Scientist: The target is the small peptidoglycan-associated lipoprotein from Paenibacillus.

Target sequence: MKKTKFLLILLFFLLTAGCTGSSKDEKIESLYSKSDDTYMIHLFYEYKTQLDEELLSYMNSSDELLKIINGIQVYDVDRKDNQSKIKSLDIDNFPTILVTNNKDIKLTTHDIEEVKLFFDNIVN

Starting minibinder sequence: LKFTIESVTPNDGDDVEVDVRLDSPNGRVQRFDLGDDAEEEDGIKTAIFPLIVPVKDLDDEDGEYTSYLVEIEVTVDLDSGEVDVDVDIEEV

Predicted starting complex, target first:
């Protein structure tokens, strides 16, 4: 047990010595969609609101939106497994909506109307 | 709505990546990563990933939209290294 943890720490040092990336960059990349020209929506919230239902209703308004948006991943701030990601992304206001493609974060907003405008400009 | 677990990749000891394909119009593989953020108790590491997936037959212009809440639960037994993936799908 103790030697296993020590070995893992040593292995971690070897990896970081050869790596130029950061753990923040890896957490951001985990939000990316997996396919070219497709998007993922990430909704971070402290209290359940109707934003997930509103986003879903918007996505279902057009077949063109369904072709490019893979879904909505939801993140409750009170869950421990979300807290490190929220901190790494510097999210300090809720609700927050991120829109990602396979390469970067295309939009960060607190306002669903900005999400609608972003996608309307793509599909029209 | 159906799913396929395409891969389970142990990384860096406690870290596990799971690739899940959903049978939806955009049937894309989505990656979930347990990392340091997952909840750990009594040698068991667990994370739950809620995902809302809209589905429609895109070849049918008059087709109805159906939406699913997909909860992907990944559990790692830290003593054995065994990984279990459970997917719960509910129409919303």
């Amino acid at each position: 047990m103790k030697k296993t943890k020590f070995l893992l720490i040593l292995l971690f040092f070897l990896l970081t010595a050869g790596c130029t990336g950061s753990s923040k960059d890896e957490k951001i990349e985990s939000l990316y969609s997996k396919s070219d020209d497709t998007y993922m929506i990430h909704l971070f919230y402290e209290y359940k609101t109707q934003l997930d239902e509103e986003l879903l209703s918007y996505m279902n308004s057009s077949d063109e939106l369904l072709k490019i948006i893979n879904g909505i991943q939801v993140y409750d701030v009170d869950r421990k497994d979300n807290q490190s990601k929220i901190k790494s992304l510097d999210i300090d206001n809720f609700p927050t909506i991120l829109v990602t493609n396979n390469k970067d974060i295309k939009l960060t907003t607190h306002d669903i109307e900005e999400v609608k405008l972003f996608f309307d400009n793509i599909v029209n | 709505l159906k799913f396929t677990i395409e891969s389970v990749t142990p990384n860096d000891g406690d870290d596990v990546e799971v690739d899940v394909r959903l049978d939806s119009p955009n049937g894309r593989v989505q990656r979930f990563d347990l990392g340091d953020d997952a909840e750990e108790e009594d040698g068991i590491k667990t994370a739950i990933f809620p995902l809302i997936v809209p589905v429609k037959d895109l070849d049918d212009e008059d087709g109805e939209y159906t939406s699913y809440l997909v909860e992907i639960e990944v559990t790692v037994d830290l003593d054995s290294g065994e990984v279990d993936v459970d997917v719960d799908i509910e129409e919303v």

Colleague: All structures and binding outcomes here are computed, with no experiments behind them.

Scientist: Would R31V with Y65N hurt how this binder sticks to the target?

Colleague: Yes, it's predicted to hurt badly. In the parent, binder loop residue Y65 lies against target N60 and L66 and hydrogen-bonds to D63, while binder R31 rests on target K34 despite their like charges. The variant has no reliable modelled pose. Losing the tyrosine ring is a plausible cause, but either mutation could contribute.

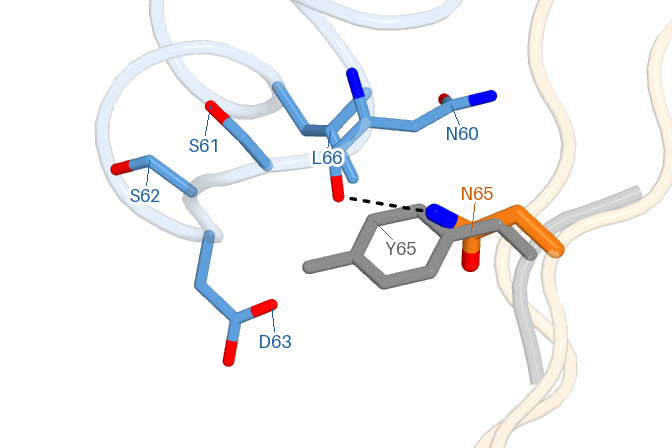
Y65N near target N60, D63 and L66, with the old side chain gray, the new one orange and target residues blue. In every panel, a dashed line is a polar contact in that particular model; the description keeps to bonds found in a majority of the models.

Scientist: Can I order V29I with P50R without worrying about losing binding?

Colleague: Yes, predicted binding holds steady. On binder strand 3, I29 reaches target K34, which valine only grazed. On strand 5, R50 keeps proline's backbone hydrogen bond and packing with target V74 and adds contact with R79, where repulsion may cancel the benefit. The parent stays.

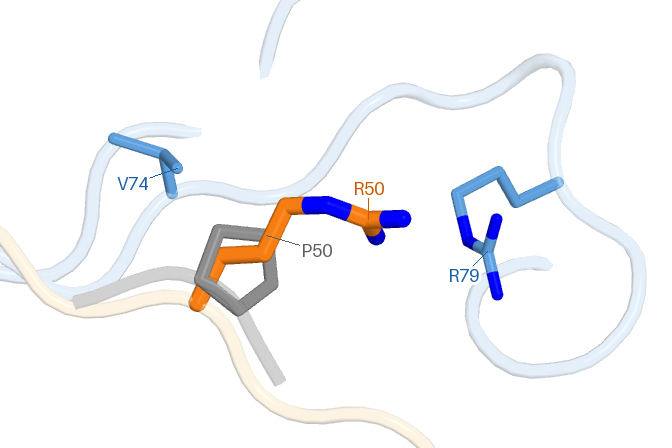
P50R beside target V74 and R79.

Scientist: Does the R28V, I48F, I52V variant show enhanced affinity over the parent?

Colleague: No, predicted affinity is greatly diminished. Binder R28, on strand 3, normally leans on target N70. Along strand 5, I48 meets target R79, and I52 touches target L56 while pairing backbones with I72. Shortening two contacting side chains and enlarging another may spoil the fit, but there is no trustworthy pose to check.

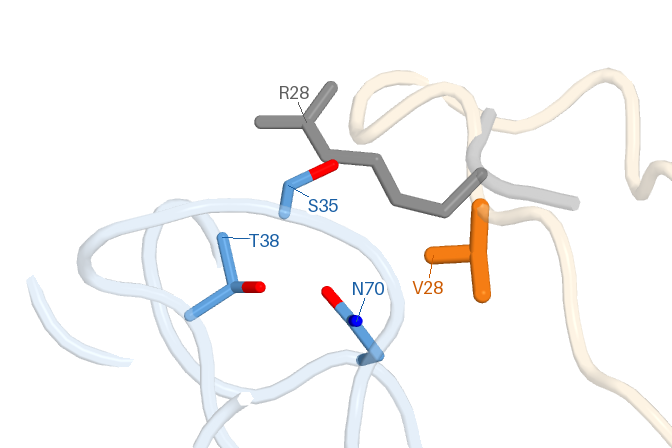
R28V with target S35, T38 and N70.

Scientist: Where does the P50W, P54Q design land relative to the parent?

Colleague: Far below it in the predictions, with no settled placement on the target. Both prolines are on binder strand 5, P50 against target V74 and P54 among target L56, M59 and L66. Polar glutamine probably suits that greasy patch poorly, though the bulky tryptophan could also be responsible.

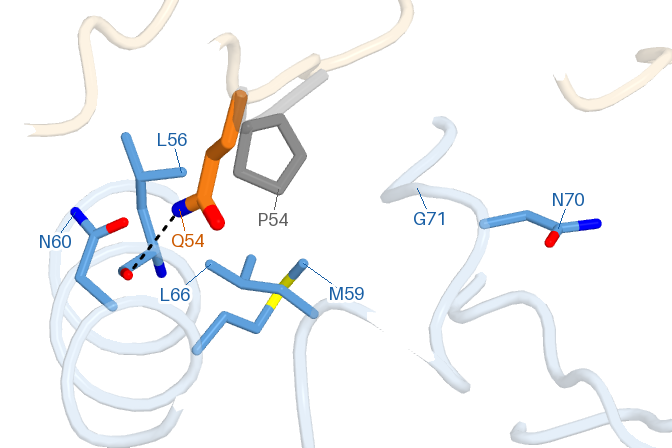
P54Q amid target residues including L56, M59 and L66.

Scientist: After R31N, F49T and L51M, does the binder bind more or less avidly?

Colleague: Less avidly, by prediction. In the parent, binder R31 contacts target K34, binder F49 brushes target Q73, and binder L51 sits against target M40 and Q73. The variant can't be placed with confidence, so its contacts are unknown and no single mutation takes the blame.

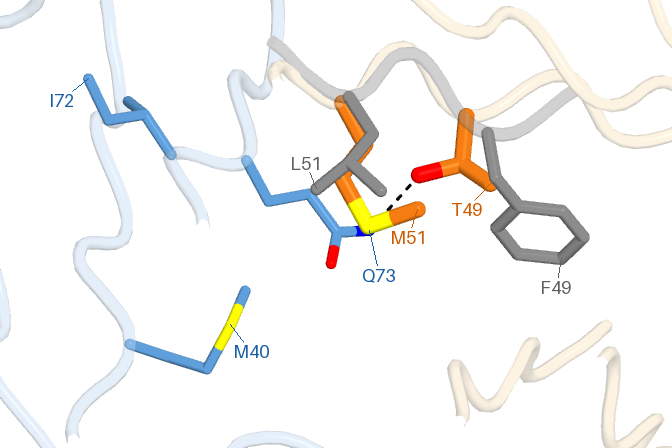
L51M and F49T near target M40, I72 and Q73.

Scientist: Would D33N with P50L weaken the binder's hold?

Colleague: No, it's actually predicted to help. Binder L50 keeps the backbone bond and packing with target V74, and N33 on strand 3 just reaches target S30, where aspartate had no lasting contact. Binder I52 gains contact with target D52, while binder L51 loses target Q73. Leucine generally fits a strand better than proline, which may contribute. Both mutations enter the new parent.

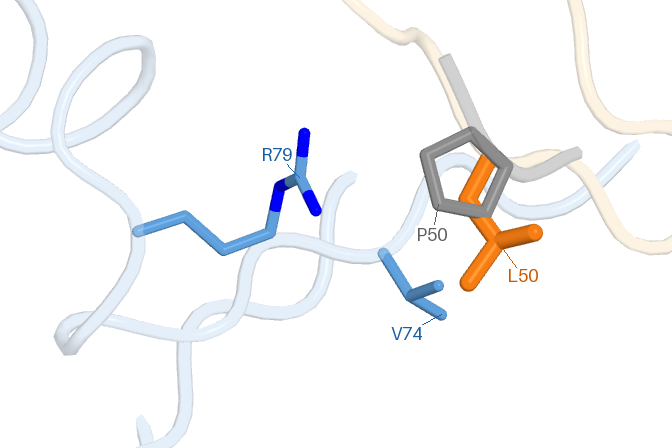
P50L next to target V74 and R79.

Scientist: Can I order G13D with D19N and expect to keep binding?

Colleague: No, binding is expected to drop. Binder D19, on strand 2, forms a salt bridge with target K34, and neutral asparagine hardly touches that lysine. Binder loop position 13 makes no steady contact either way, so the lost charge pair is the likelier cause.

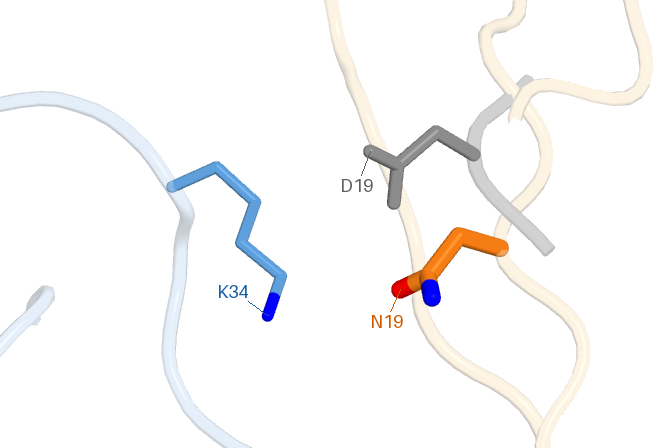
D19N beside target K34.

Scientist: Does A38H with F49L enhance affinity over the parent?

Colleague: No, computed affinity is diminished. Binder loop residue A38 skims target D81, and histidine skims both K80 and D81. Binder position 49 only brushes target Q73 before and after. Nearby, binder L51 trades target M40 for Q73, but other contacts are gained, so the cause is unclear.

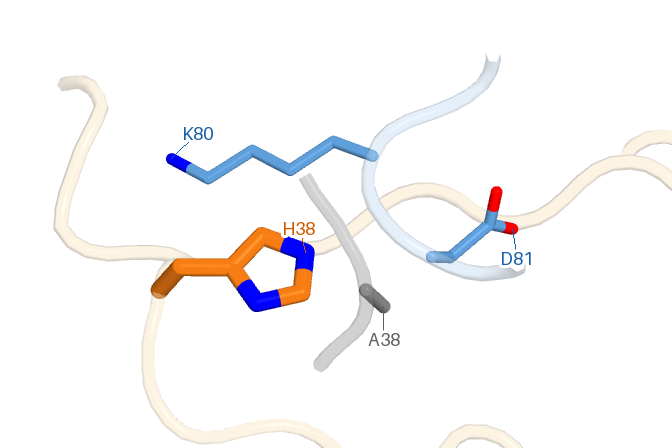
A38H near target K80 and D81, with the old binder laid onto the new pose.

Scientist: Where does V29Y with D36H land against the parent?

Colleague: Far below it, as modelled. The parent's V29 rests against target K34, while its loop residue D36 has no consistent partner. Tyrosine might crowd the lysine, but without a dependable pose I can't separate that from the histidine's effect.

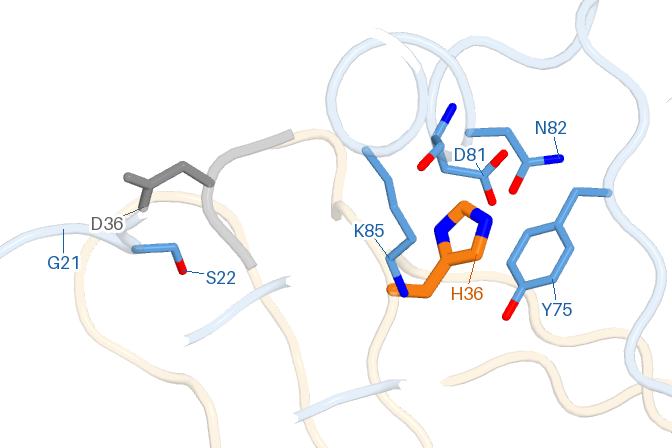
D36H with target residues including D81, N82 and K85, the variant laid onto the parent's pose.

Scientist: After F3Y, G13D and L50F, is binding more or less avid?

Colleague: More avid, the predictions suggest. Binder F50 keeps the backbone bond to target V74, but its ring lies on R79, whereas leucine lay on V74. Binder L51 regains target Q73, although binder R28 loses hydrogen bonds to the target backbone. Binder positions 3 and 13 stay out of steady contact, yet could act indirectly. All three mutations carry forward.

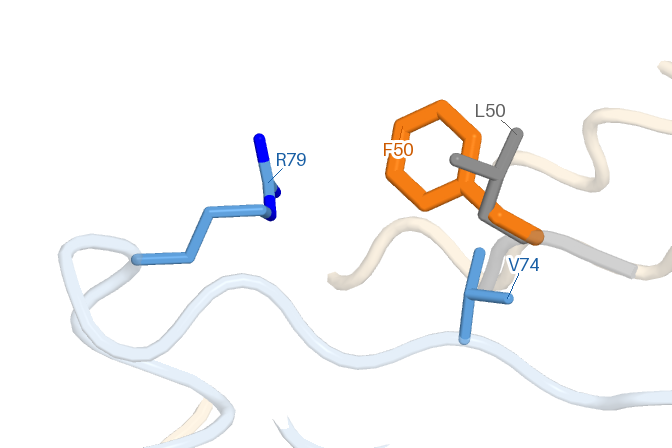
L50F alongside target V74 and R79.

Scientist: Would F50L with V76L hurt binding?

Colleague: No, it's expected to help, and this becomes the parent. Binder L50 moves its packing from target R79 back to V74, with the backbone bond intact. Binder position 76, on strand 6, has no steady target contact with either side chain. Since the opposite swap at 50 was just part of a gain, the accompanying mutations may matter more, perhaps by supporting the fold.

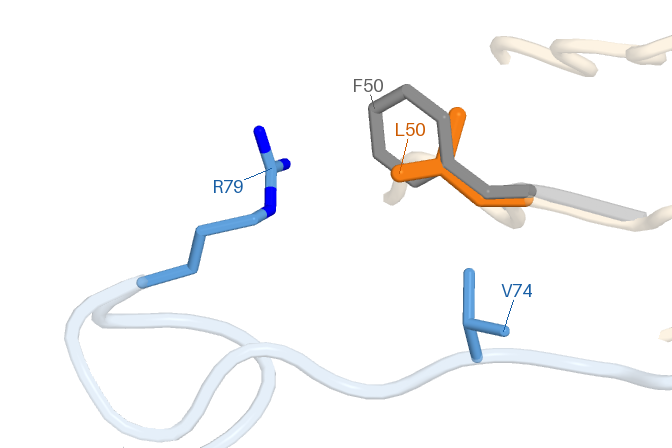
F50L alongside target V74 and R79.

Scientist: Can I order N33D, L50P and L76V together without risking binding?

Colleague: No, predicted binding drops. These restore the starting residues with little change in contacts: binder 33 still grazes target S30, binder 50 still holds target V74, and binder 76 stays clear. The contacts don't explain the loss, though a less regular strand with proline is one possibility.

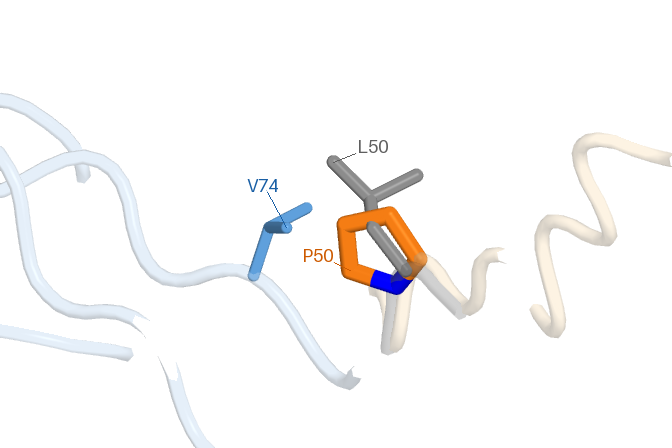
L50P beside target V74.

Scientist: Does the V29E, E39P variant have higher affinity than the parent?

Colleague: No, predicted affinity is comparable. Binder E29 keeps valine's contact with target K34 and adds a salt bridge to it. On strand 4, P39 touches target D81 as well as K80, which glutamate already met. These favorable-looking additions bring no net gain, so the parent stays.

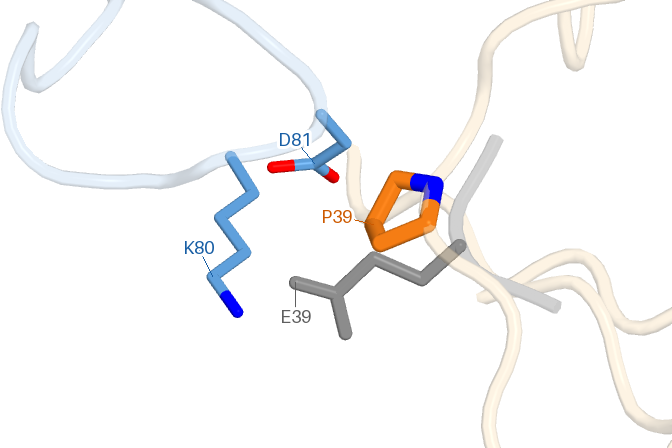
E39P near target K80 and D81.

Scientist: Where does R31A with K56E fall relative to the parent?

Colleague: Far below it, by prediction. Binder loop residue K56 forms a salt bridge with target D63, and glutamate puts two negative charges together instead. Neighboring binder L58 loses its hold on target D63, L66 and K67, suggesting that repulsion pushes the loop away. Binder A31 also gives up most of arginine's contact with target K34, so both mutations may cost something.

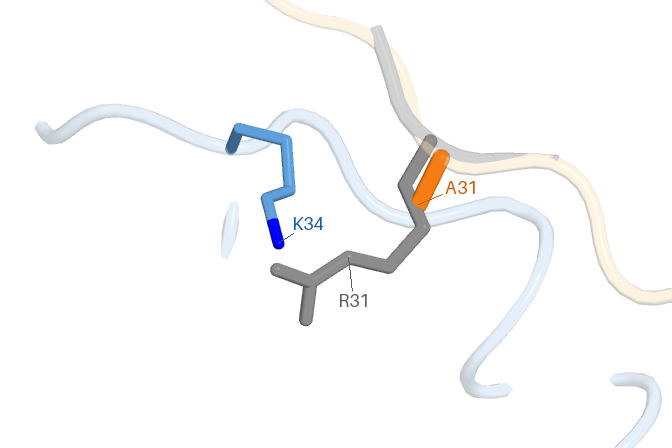
R31A beside target K34.

Scientist: After D37K and I52F, does it bind more or less avidly?

Colleague: Apparently neither; modelled binding looks unchanged. Binder loop residue 37 exchanges a salt bridge with target K27 and a hydrogen bond to S84 for equivalents with D81 and N82. Binder F52 keeps isoleucine's contacts and reaches target V74 too, but binder I48 loses its packing against target R79. Gains and losses may balance, and neither mutation is kept.

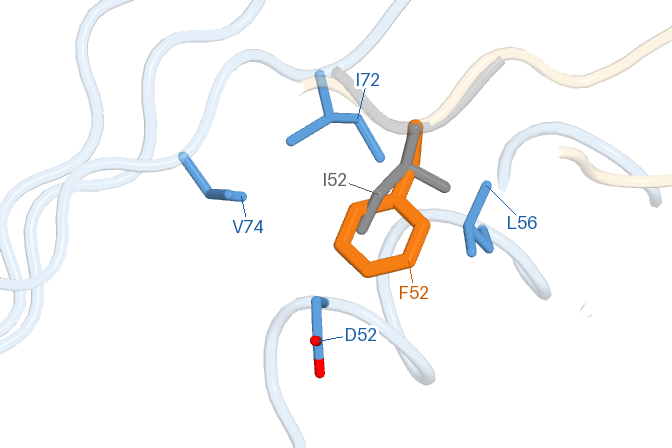
I52F among target D52, L56, I72 and V74.

Scientist: Would K2E, D15E and I44V hurt how it sticks?

Colleague: No, they're predicted to help, and they join the parent. They sit on binder strands 1, 2 and 5, and none steadily touches the target before or after. The binder becomes more negative, which might suit the site's many lysines, but direct contacts offer no explanation.

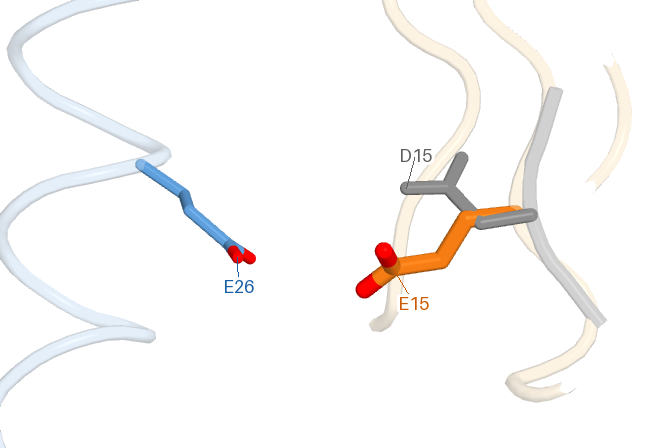
D15E near target E26.

Scientist: Can I order D36P with F49Y without worrying about binding?

Colleague: Yes, binding is predicted to improve. Binder D36 had a salt bridge with target K27 in this parent; proline instead hydrogen-bonds to K27 through its backbone and nestles against target E26. Binder E15 picks up a salt bridge with target K27, while binder Y49, like phenylalanine, only brushes target Q73. Proline may steady the loop, though its effect isn't isolated. Both mutations are kept.

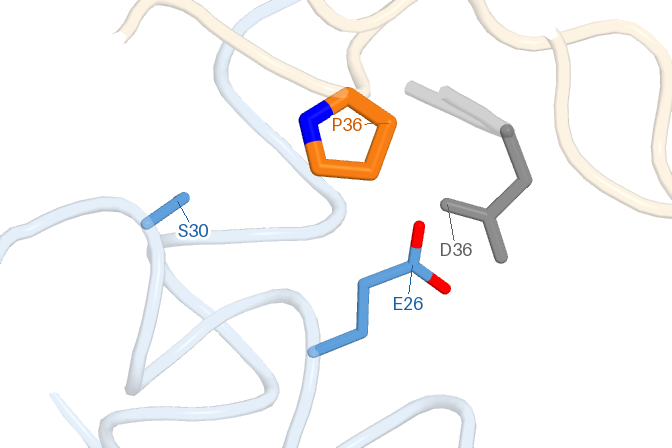
D36P near target E26 and S30, with the old binder laid onto the new pose.

Scientist: Does N11H with L51F show enhanced affinity over the parent?

Colleague: No, computed affinity is sharply diminished. Binder L51 rested on target Q73, whereas phenylalanine spreads across M40 and N70 through Q73. On strand 1, H11 loses asparagine's faint touch on target E26. The pose shifts, breaking the bridge from binder E15 to target K27 and the hydrogen bond from binder Q30 to target N70. The ring may be levering the binder out of position.

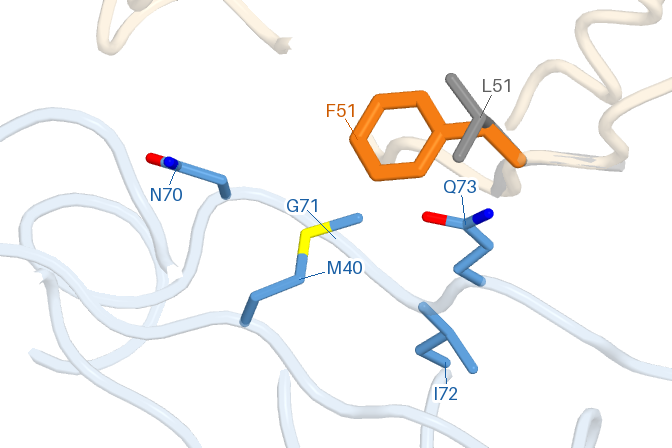
L51F with target M40, N70, G71, I72 and Q73.

Scientist: Which design is best overall?

Colleague: The one that gained D36P and F49Y. It is predicted to bind far better than the start, with a confidently modelled interface, and carries K2E, F3Y, G13D, D15E, D33N, D36P, I44V, F49Y, P50L and V76L.

Final sequence: LEYTIESVTPNDDDEVEVDVRLDSPNGRVQRFNLGPDAEEEDGVKTAIYLLIVPVKDLDDEDGEYTSYLVEIEVTLDLDSGEVDVDVDIEEV

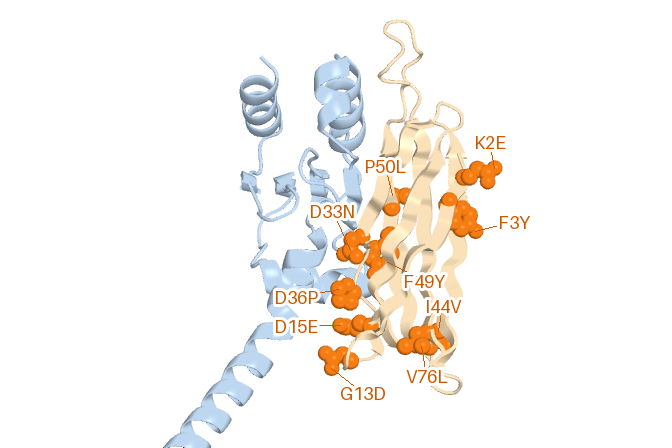
The whole final complex, with the target pale blue, the binder pale orange and side chains that differ from the start as orange spheres.

Scientist: So what does this target want from a binder?

Colleague: The predictions favor a strand that pairs backbones with target V74 and I72 through binder positions 50 and 52. Mutations came in groups, so individual preferences are inferences. Along that binder strand, they point to an aromatic at 49, leucine or phenylalanine at 50, leucine at 51, isoleucine or phenylalanine at 52, and proline at 54 against target M59 and L66.

Beside it, they favor binder K56 and Y65 engaging target D63, with binder L58 covering target L66 and K67. They also favor an acidic binder D19 and a long R31 at target K34, and binder P36 and E15 near target K27. Positions outside the interface can matter too.

Designs are predicted to fare worse when they put an acid at binder 56, remove the ring at 65 or the charge at 19, shorten 28, 31 or 52, make 54 polar, or place an aromatic at 29 or 51. Extra contacts that come with a displaced pose are best avoided.